The target, a DUF2267 domain-containing protein from Halobacteria: MNFDEFTGEVQHRLELPGTGEAVRATRATMMTLGQRIPADNAEDLAASLPMEVKWYLTDAVDEHGERFDWSTFLDRVAEIEQADPADAAYHARVVVDLVRECVPESDFQQLRDQLPEDEDRGNWGKLFEVVDSGGWSEH

The starting nanobody: QVQLVESGGGLVQAGDSLRLSCAASGRNVRFSDLGWFRQAPGKERERVASISIFGIRTDYADSVKGRFTISRDNAKRTLYLQMNTLKPEDTAVYYCAAKEFLKPPYWGQGTQVTVSS

The two are predicted to dock like this:
């Protein structure tokens, strides 16, 4: 799997007009996620990702990550990719769902474990709404 | 459009092995999750195994863990199910399925697997 395949699938799922928008959404999401999570979790998750996506995730990490909530995450992603907040939120949810497809289940679960989903502890469940709505269920 | 054609079914004895194949066509198959489902007479269709778009994540029903192995060859656009140590309760029509993002799954027509005691 390579960067063009990853960003091409991002473009397809988001129905974006060009690859530039898909690259910006991918970069914004992964860079901001790399700021939030501890370096060892970022390295584990990155091991299965394309080299450029890996670089977005690991380039700005520190050992423990910066603490912030979903609202701050969204503001940063929207600013980096220069998209309105509703688009940025959907972009991030779809990028994270594709990351789930590309990495071992244990590494993805470790990511989720770092992001408290309760509304009063960070509200990170918002990031996983596409992940949680997908799958083989017909309901 | 995605088209899925299963093969490799048949009649075997308990304890035997069988390998199912699914030939898939269409661009979205390469970027789809793939799966094997089965339906025994009078029962609801159940997931047997699934494999993610890049082949890294696999999931299995508890009843087949350790006996069945799912794999995919994206270059050949083919999905496989290696079924070892078959039991009479594995008797069913086996369906290949492809799941596109935010769409209902596509289904093949199925292949019969019959396991006699």
């Amino acid at each position: 799997m390579n960067f063009d395949e990853f960003t091409g699938e991002v473009q397809h799922r988001l129905e974006l007009p060009g690859t530039g928008e898909a690259v910006r959404a991918t970069r914004a999401t992964m860079m901001t996620l790399g700021q939030r999570i501890p370096a060892d979790n970022a390295e584990d998750l990155a091991a299965s990702l394309p080299m450029e996506v890996k670089w977005y995730l690991t380039d700005a990490v520190d050992e423990h990550g910066e603490r912030f909530d979903w609202s701050t995450f969204l503001d940063r992603v929207a600013e980096i990719e220069q998209a309105d907040p509703a688009d940025a939120a959907y972009h991030a949810r779809v990028v994270v769902d594709l990351v789930r497809e590309c990495v071992p289940e244990s590494d993805f679960q470790q990511l989720r474990d770092q992001l408290p989903e309760d509304e009063d502890r960070g509200n990170w469940g918002k990031l996983f709404e596409v992940v949680d709505s997908g799958g083989w269920s017909e309901h | 459009q995605v088209q899925l054609v299963e093969s490799g079914g048949g009649l075997v004895q308990a304890g035997d092995s069988l390998r199912l194949s699914c030939a898939a066509s269409g661009r979205n198959v390469r970027f789809s999750d793939l799966g094997w489902f089965r339906q025994a007479p009078g029962k609801e269709r159940e997931r047997v195994a699934s494999i993610s778009i890049f082949g890294i994540r696999t999931d299995y029903a508890d009843s087949v863990k350790g006996r069945f192995t799912i794999s995919r060859d994206n270059a050949k656009r083919t999905l496989y199910l290696q079924m070892n140590t078959l039991k009479p309760e594995d008797t069913a029509v086996y369906y290949c399925a492809a799941k596109e993002f935010l769409k209902p799954p596509y289904w093949g027509q199925g292949t019969q697997v019959t396991v006699s005691s």

The site was a largely helical, acidic surface with adjoining loops. The nanobody's CDR2 lay against target M1, C102 and E105, CDR1 reached target E9, and CDR3 placed F101 against target R13, V94 and V130. Several CDR and framework side chains surrounded the target's loop residue W136. Numbering is sequential along each chain, not by an antibody scheme. All structures and interface effects described here were computed, not measured.

## Trial 1

D33E/F54V/I56R had a large positive predicted effect and became the current lead. Binder E33 still packed on target W136 but avoided the aspartate's close approach to target E101. In CDR2, V54 kept target M1 and exchanged C102 for E9, while R56 gave up the isoleucine's packing on target C102. Binder R30 gained a salt bridge to target E9, and binder S52 a hydrogen bond to target E101. Reduced repulsion may have helped, but no substitution was isolated.

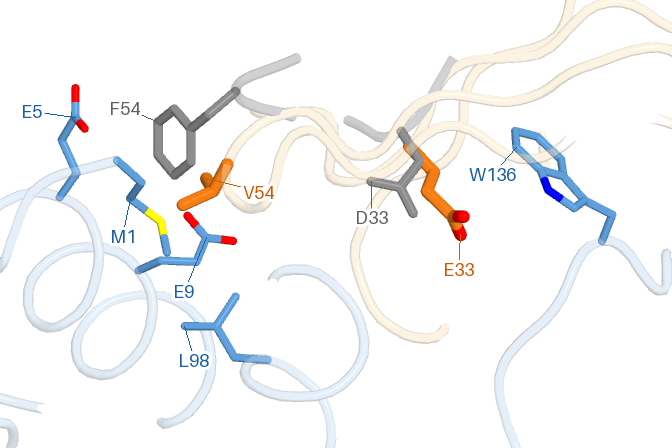
F54V and D33E near target M1, E9 and W136, with the old binder laid onto the new pose (old side chains gray, new orange, target residues blue). In every panel, a dashed line is a polar contact in that particular model; the text goes by what most predictions agree on, which may be fewer bonds.

## Trial 2

With A98Y/F101V/P105W, all in CDR3, the predicted effect was strongly negative. The nanobody could no longer be placed reliably. Valine may be too short to fill binder F101's place against target R13, V94 and V130, though two bulky additions near target W136 could also be responsible.

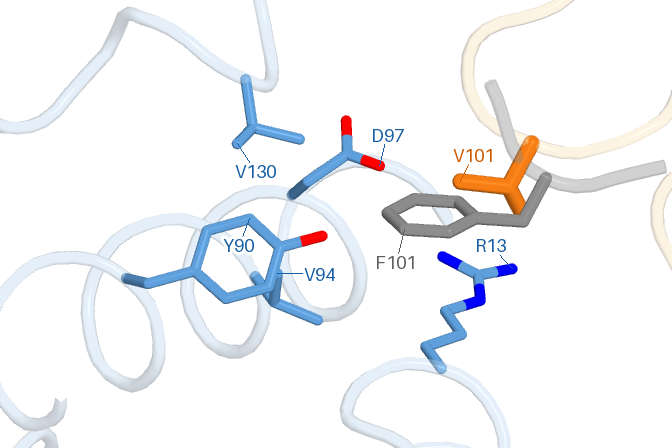
F101V laid onto the earlier pose, near target R13, V94 and V130.

## Trial 3

The predicted effect of R30Y/L34Y/P105Y was negative. Binder Y105 packed on target W136 and S137 and hydrogen-bonded to the S137 backbone, while binder Y34 remained peripheral. However, binder Y30 lost the arginine's salt bridge to target E9 and packing on H12. The pose shifted and binder S52 left target E101, losses that apparently outweighed the new loop contacts.

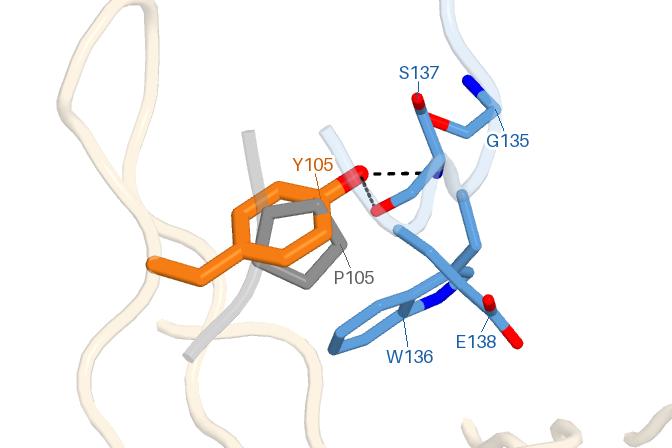
P105Y beside target G135, W136, S137 and E138.

## Trial 4

S32T gave a positive predicted effect and was carried forward. Like serine, this CDR1 threonine only grazed target R13 and E101, so the benefit was probably indirect. Binder E33 gained a salt bridge to target R100, despite nearing E101, and framework R47 gained one to target E105. Binder S52 and R57 each lost a hydrogen bond. The β-branched side chain may have adjusted how the loop sat.

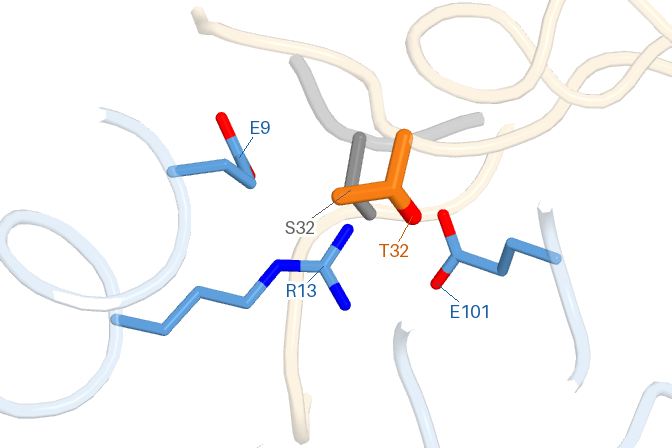
S32T near target E9, R13 and E101.

## Trial 5

E33D/S52T/L102F looked conservative, yet its predicted effect was large and negative. Binder D33 and T52 kept their predecessors' contacts, and F102 in CDR3 packed on target V130. The pose moved, however, breaking binder R56's salt bridge to target E5 and binder R57's hydrogen bond to the target V103 backbone. Which substitution moved it was unclear.

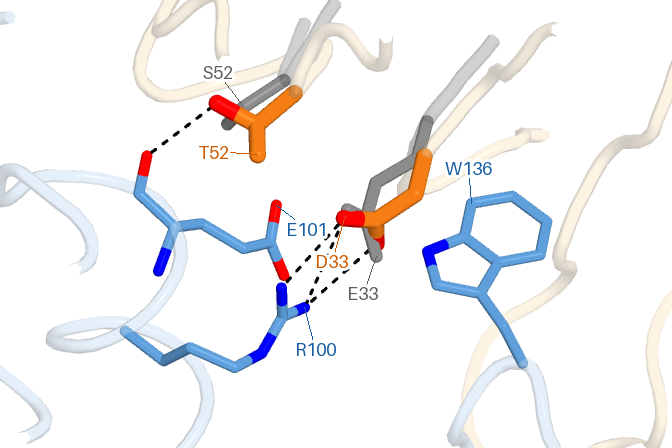
E33D and S52T with target R100, E101 and W136.

## Trial 6

For R30E alone, the predicted effect was strongly negative. No dependable pose emerged. The arginine had formed a salt bridge with target E9, and reversing its charge presumably turned attraction into repulsion that this version of the interface could not absorb.

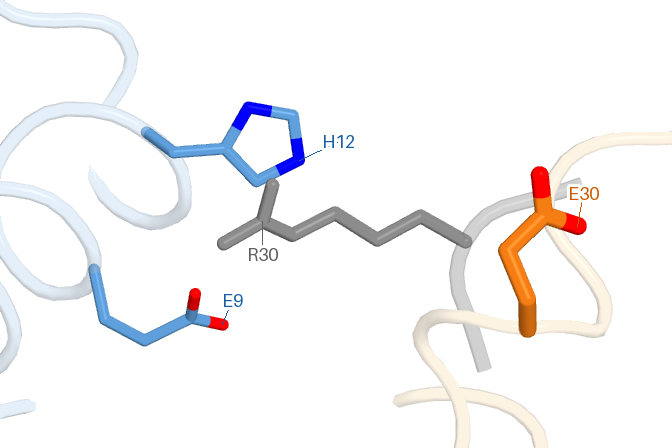
R30E laid onto the earlier pose, beside target E9 and H12.

## Trial 7

S52I was neutral in its predicted effect, leaving the current lead in place. The CDR2 isoleucine packed on target E101 but could not make serine's hydrogen bond to its backbone. Binder L102 gained packing on target Y90 and two like-charge approaches disappeared, but so did binder R47's salt bridge. Gains and losses seemed to cancel.

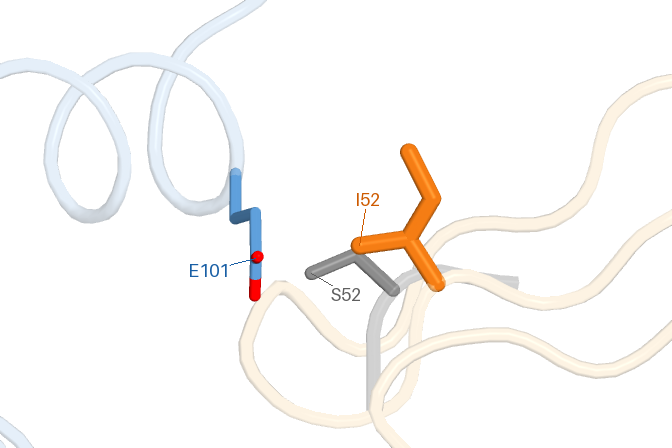
S52I beside target E101.

## Trial 8

The predicted effect of S52Q/V54I/L102I was also neutral, and it was not kept. Binder Q52 packed on target E101 without the backbone hydrogen bond, while binder R57 gained one to target R100. Binder I54 touched the same target M1 and E9 as valine, and binder I102 stayed marginal. These aliphatic exchanges reached nothing new.

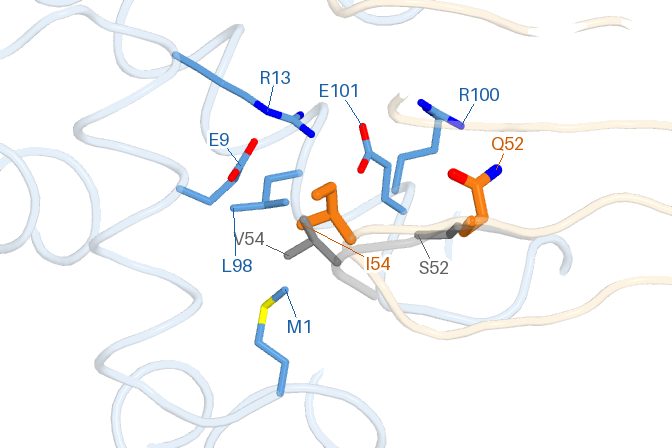
V54I and S52Q near target M1, E9, L98 and E101.

## Trial 9

E33I produced a large negative predicted effect. The CDR1 isoleucine packed on target E101 and W136, but forfeited the salt bridge to target R100, and binder S52 lost its packing on target E101. The glutamate's pairing with that arginine seems to have been worth more than relief from the neighbouring negative charge.

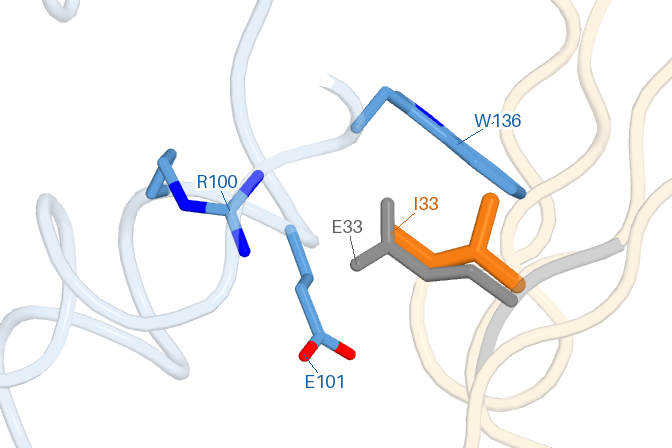
E33I among target R100, E101 and W136.

## Trial 10

For R30E/S52I/V54F the predicted effect was positive, and this became the current lead. Valine at binder position 54 had touched only target M1 and E9, whereas the restored phenylalanine also packed on target E5, F6, L98 and C102. Binder I52 packed on target E101, and binder L102 gained target Y90. Binder E30 lay close to the like charge of target E9 but hydrogen-bonded to H12.

Alone, R30E had been strongly negative and S52I neutral. Broader hydrophobic packing in CDR2 plausibly made the charge reversal tolerable, although V54F was not tested separately.

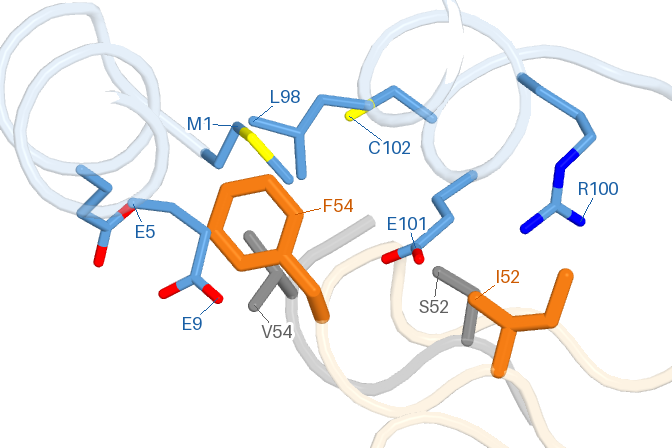
V54F and S52I with target M1, E5, E9, L98, E101 and C102.

## Trial 11

G35D/R56H/L102M was strongly negative in its predicted effect. Binder H56, shorter than arginine and usually uncharged, lost the salt bridge to target E5. Binder M102 kept target V130 but lost Y90, and binder R47 no longer paired with target E105. Binder D35 packed on target W136, possibly at the cost of burying a charge. Any of these could have contributed.

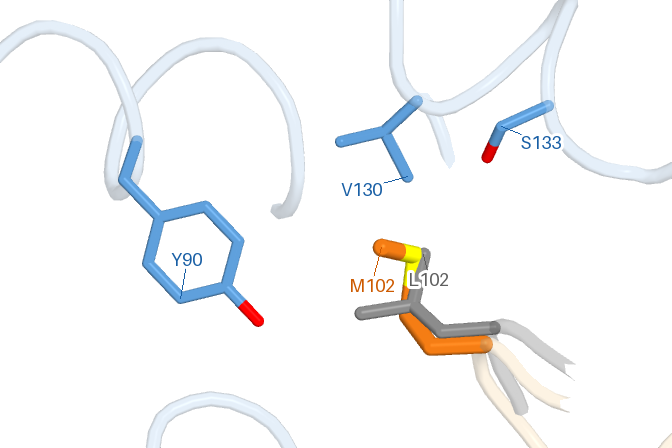
L102M near target Y90, V130 and S133.

## Trial 12

The reversion I52S had a large negative predicted effect. Without the isoleucine that packed on target E101, the binding mode became uncertain. The two residues had been interchangeable when the binder carried R30 and V54. With E30 and F54 they were not, suggesting that this arrangement depended on the isoleucine's bulk, and that phenylalanine alone could not offset the charge reversal.

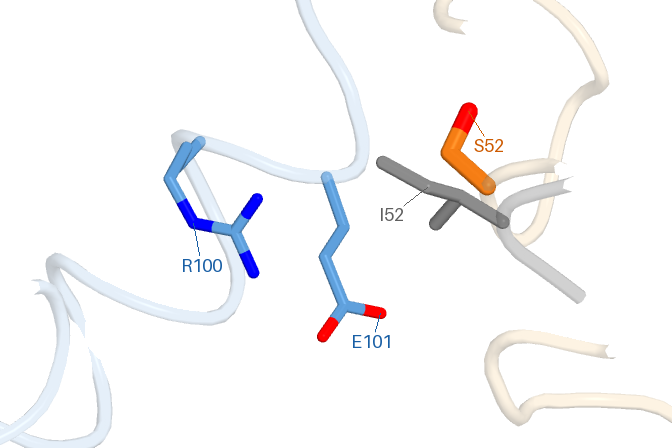
I52S beside target R100 and E101.

## Trial 13

With F54L/D59L/A97V, the predicted effect was strongly negative. Binder L54 retained target M1 and E9 but lost E5, F6, L98 and C102, and binder E30 lost its hydrogen bond to target H12. Binder L59 replaced a like-charge approach to target E105 with packing, and binder V97 stayed on target W136. Loss of the aromatic ring was the likeliest cause, though it was not isolated.

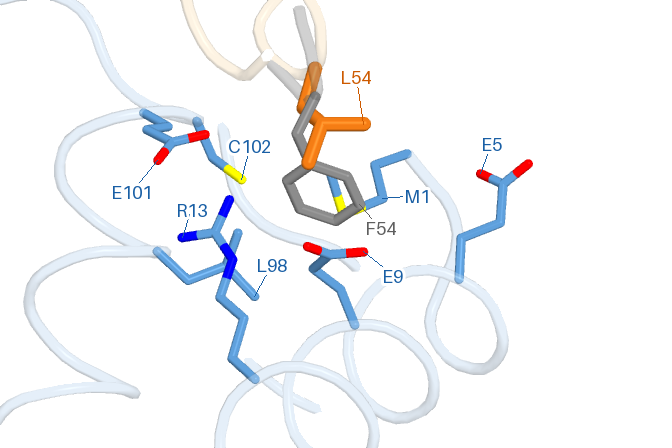
F54L near target M1, E5, E9, L98 and C102.

## Trial 14

F54Y/F101I/P105Y brought a large negative predicted effect. With no trustworthy pose, only the old contacts offered clues. Tyrosine at binder position 54 would bring a hydroxyl toward the nonpolar target F6 and L98, while isoleucine at binder position 101 would remove the ring lying against target R13, V94 and V130. Binder Y105 might also have crowded target W136.

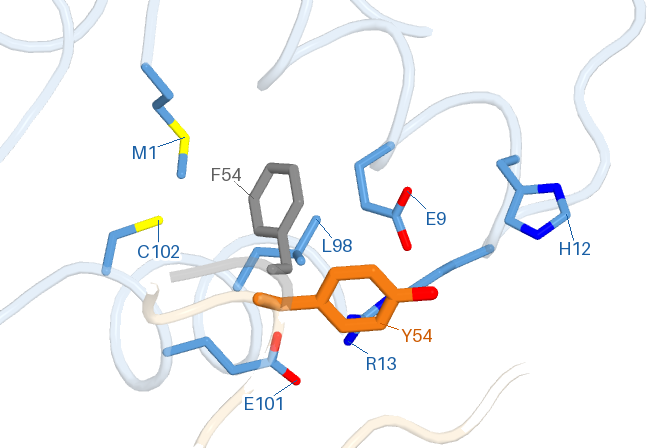
F54Y laid onto the earlier pose, near target M1, E9, L98 and C102.

## Trial 15

L34Y made essentially no predicted difference and was not adopted. Both side chains made only glancing contact with target W136, so this CDR1 position appeared to contribute little directly. Its neutrality here hints that the other substitutions caused the decline in trial 3.

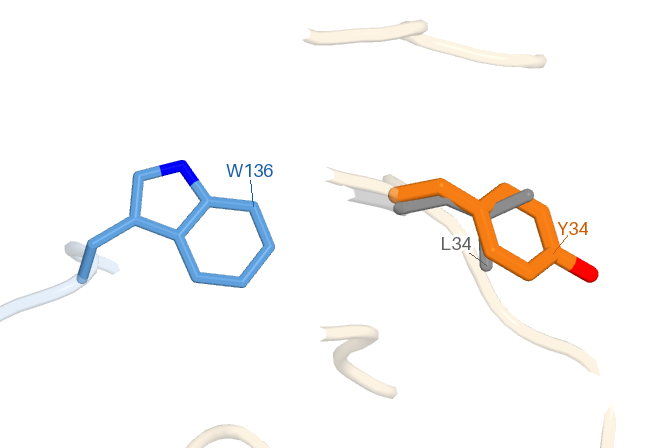
L34Y near target W136.

## Trial 16

The predicted effect of G55P was large and negative. Proline packed on target M1, E101 and C102, which glycine had only brushed, but neighbouring binder F54 lost target F6 and C102. Proline restricts the backbone, and may have prevented the CDR2 conformation that seated the aromatic ring.

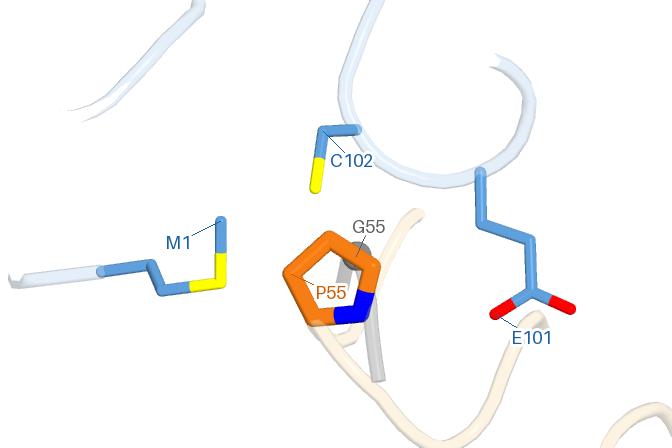
G55P against target M1, E101 and C102.

## Trial 17

G55R/D59E/F101M had a strongly negative predicted effect. Its position on the target could not be established. Arginine may not fit the binder glycine's place beside target M1, E101 and C102. Binder E59 kept a negative charge where aspartate had faced target E105, and flexible methionine may have been a poor replacement for binder F101.

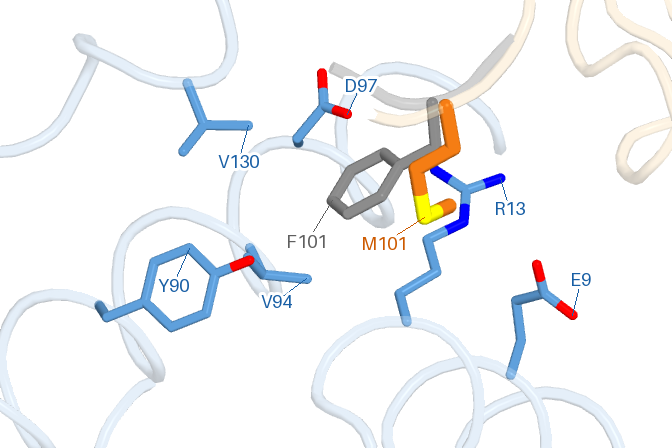
F101M laid onto the earlier pose, near target R13, V94 and V130.

## What the target wants

The best design was that of trial 10, carrying R30E/S32T/D33E/S52I/I56R relative to the start. Its predicted interface was confident and far better than the original.

Final sequence: QVQLVESGGGLVQAGDSLRLSCAASGRNVEFTELGWFRQAPGKERERVASIIIFGRRTDYADSVKGRFTISRDNAKRTLYLQMNTLKPEDTAVYYCAAKEFLKPPYWGQGTQVTVSS

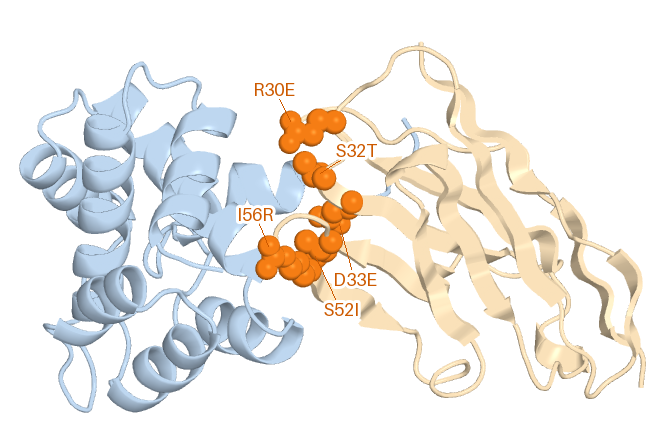
The final complex, with the target pale blue, the binder pale orange and side chains that differ from the start as orange spheres.

The predictions favor two phenylalanines on the binder: F54 against target M1, F6, L98 and C102, and F101 against target R13, V94 and V130. Every variant replacing F101 lost a reliable pose, although each carried other substitutions. Beside F54, they favor hydrophobic I52 and flexible G55. Target W136 stayed surrounded by binder E33, F37, A97, K99, P105 and W107, where added bulk showed no benefit.

Around this packing, the predictions favor complementary charges: binder E33 with target R100, binder R56 with target E5, and binder R47 and R57 with target E105. Threonine was preferred to serine at binder position 32, probably indirectly. They argue against removing the acid at binder position 33, placing proline at 55, or introducing E30 without its CDR2 partners, since that glutamate was tolerated only in designs that also carried I52 and F54.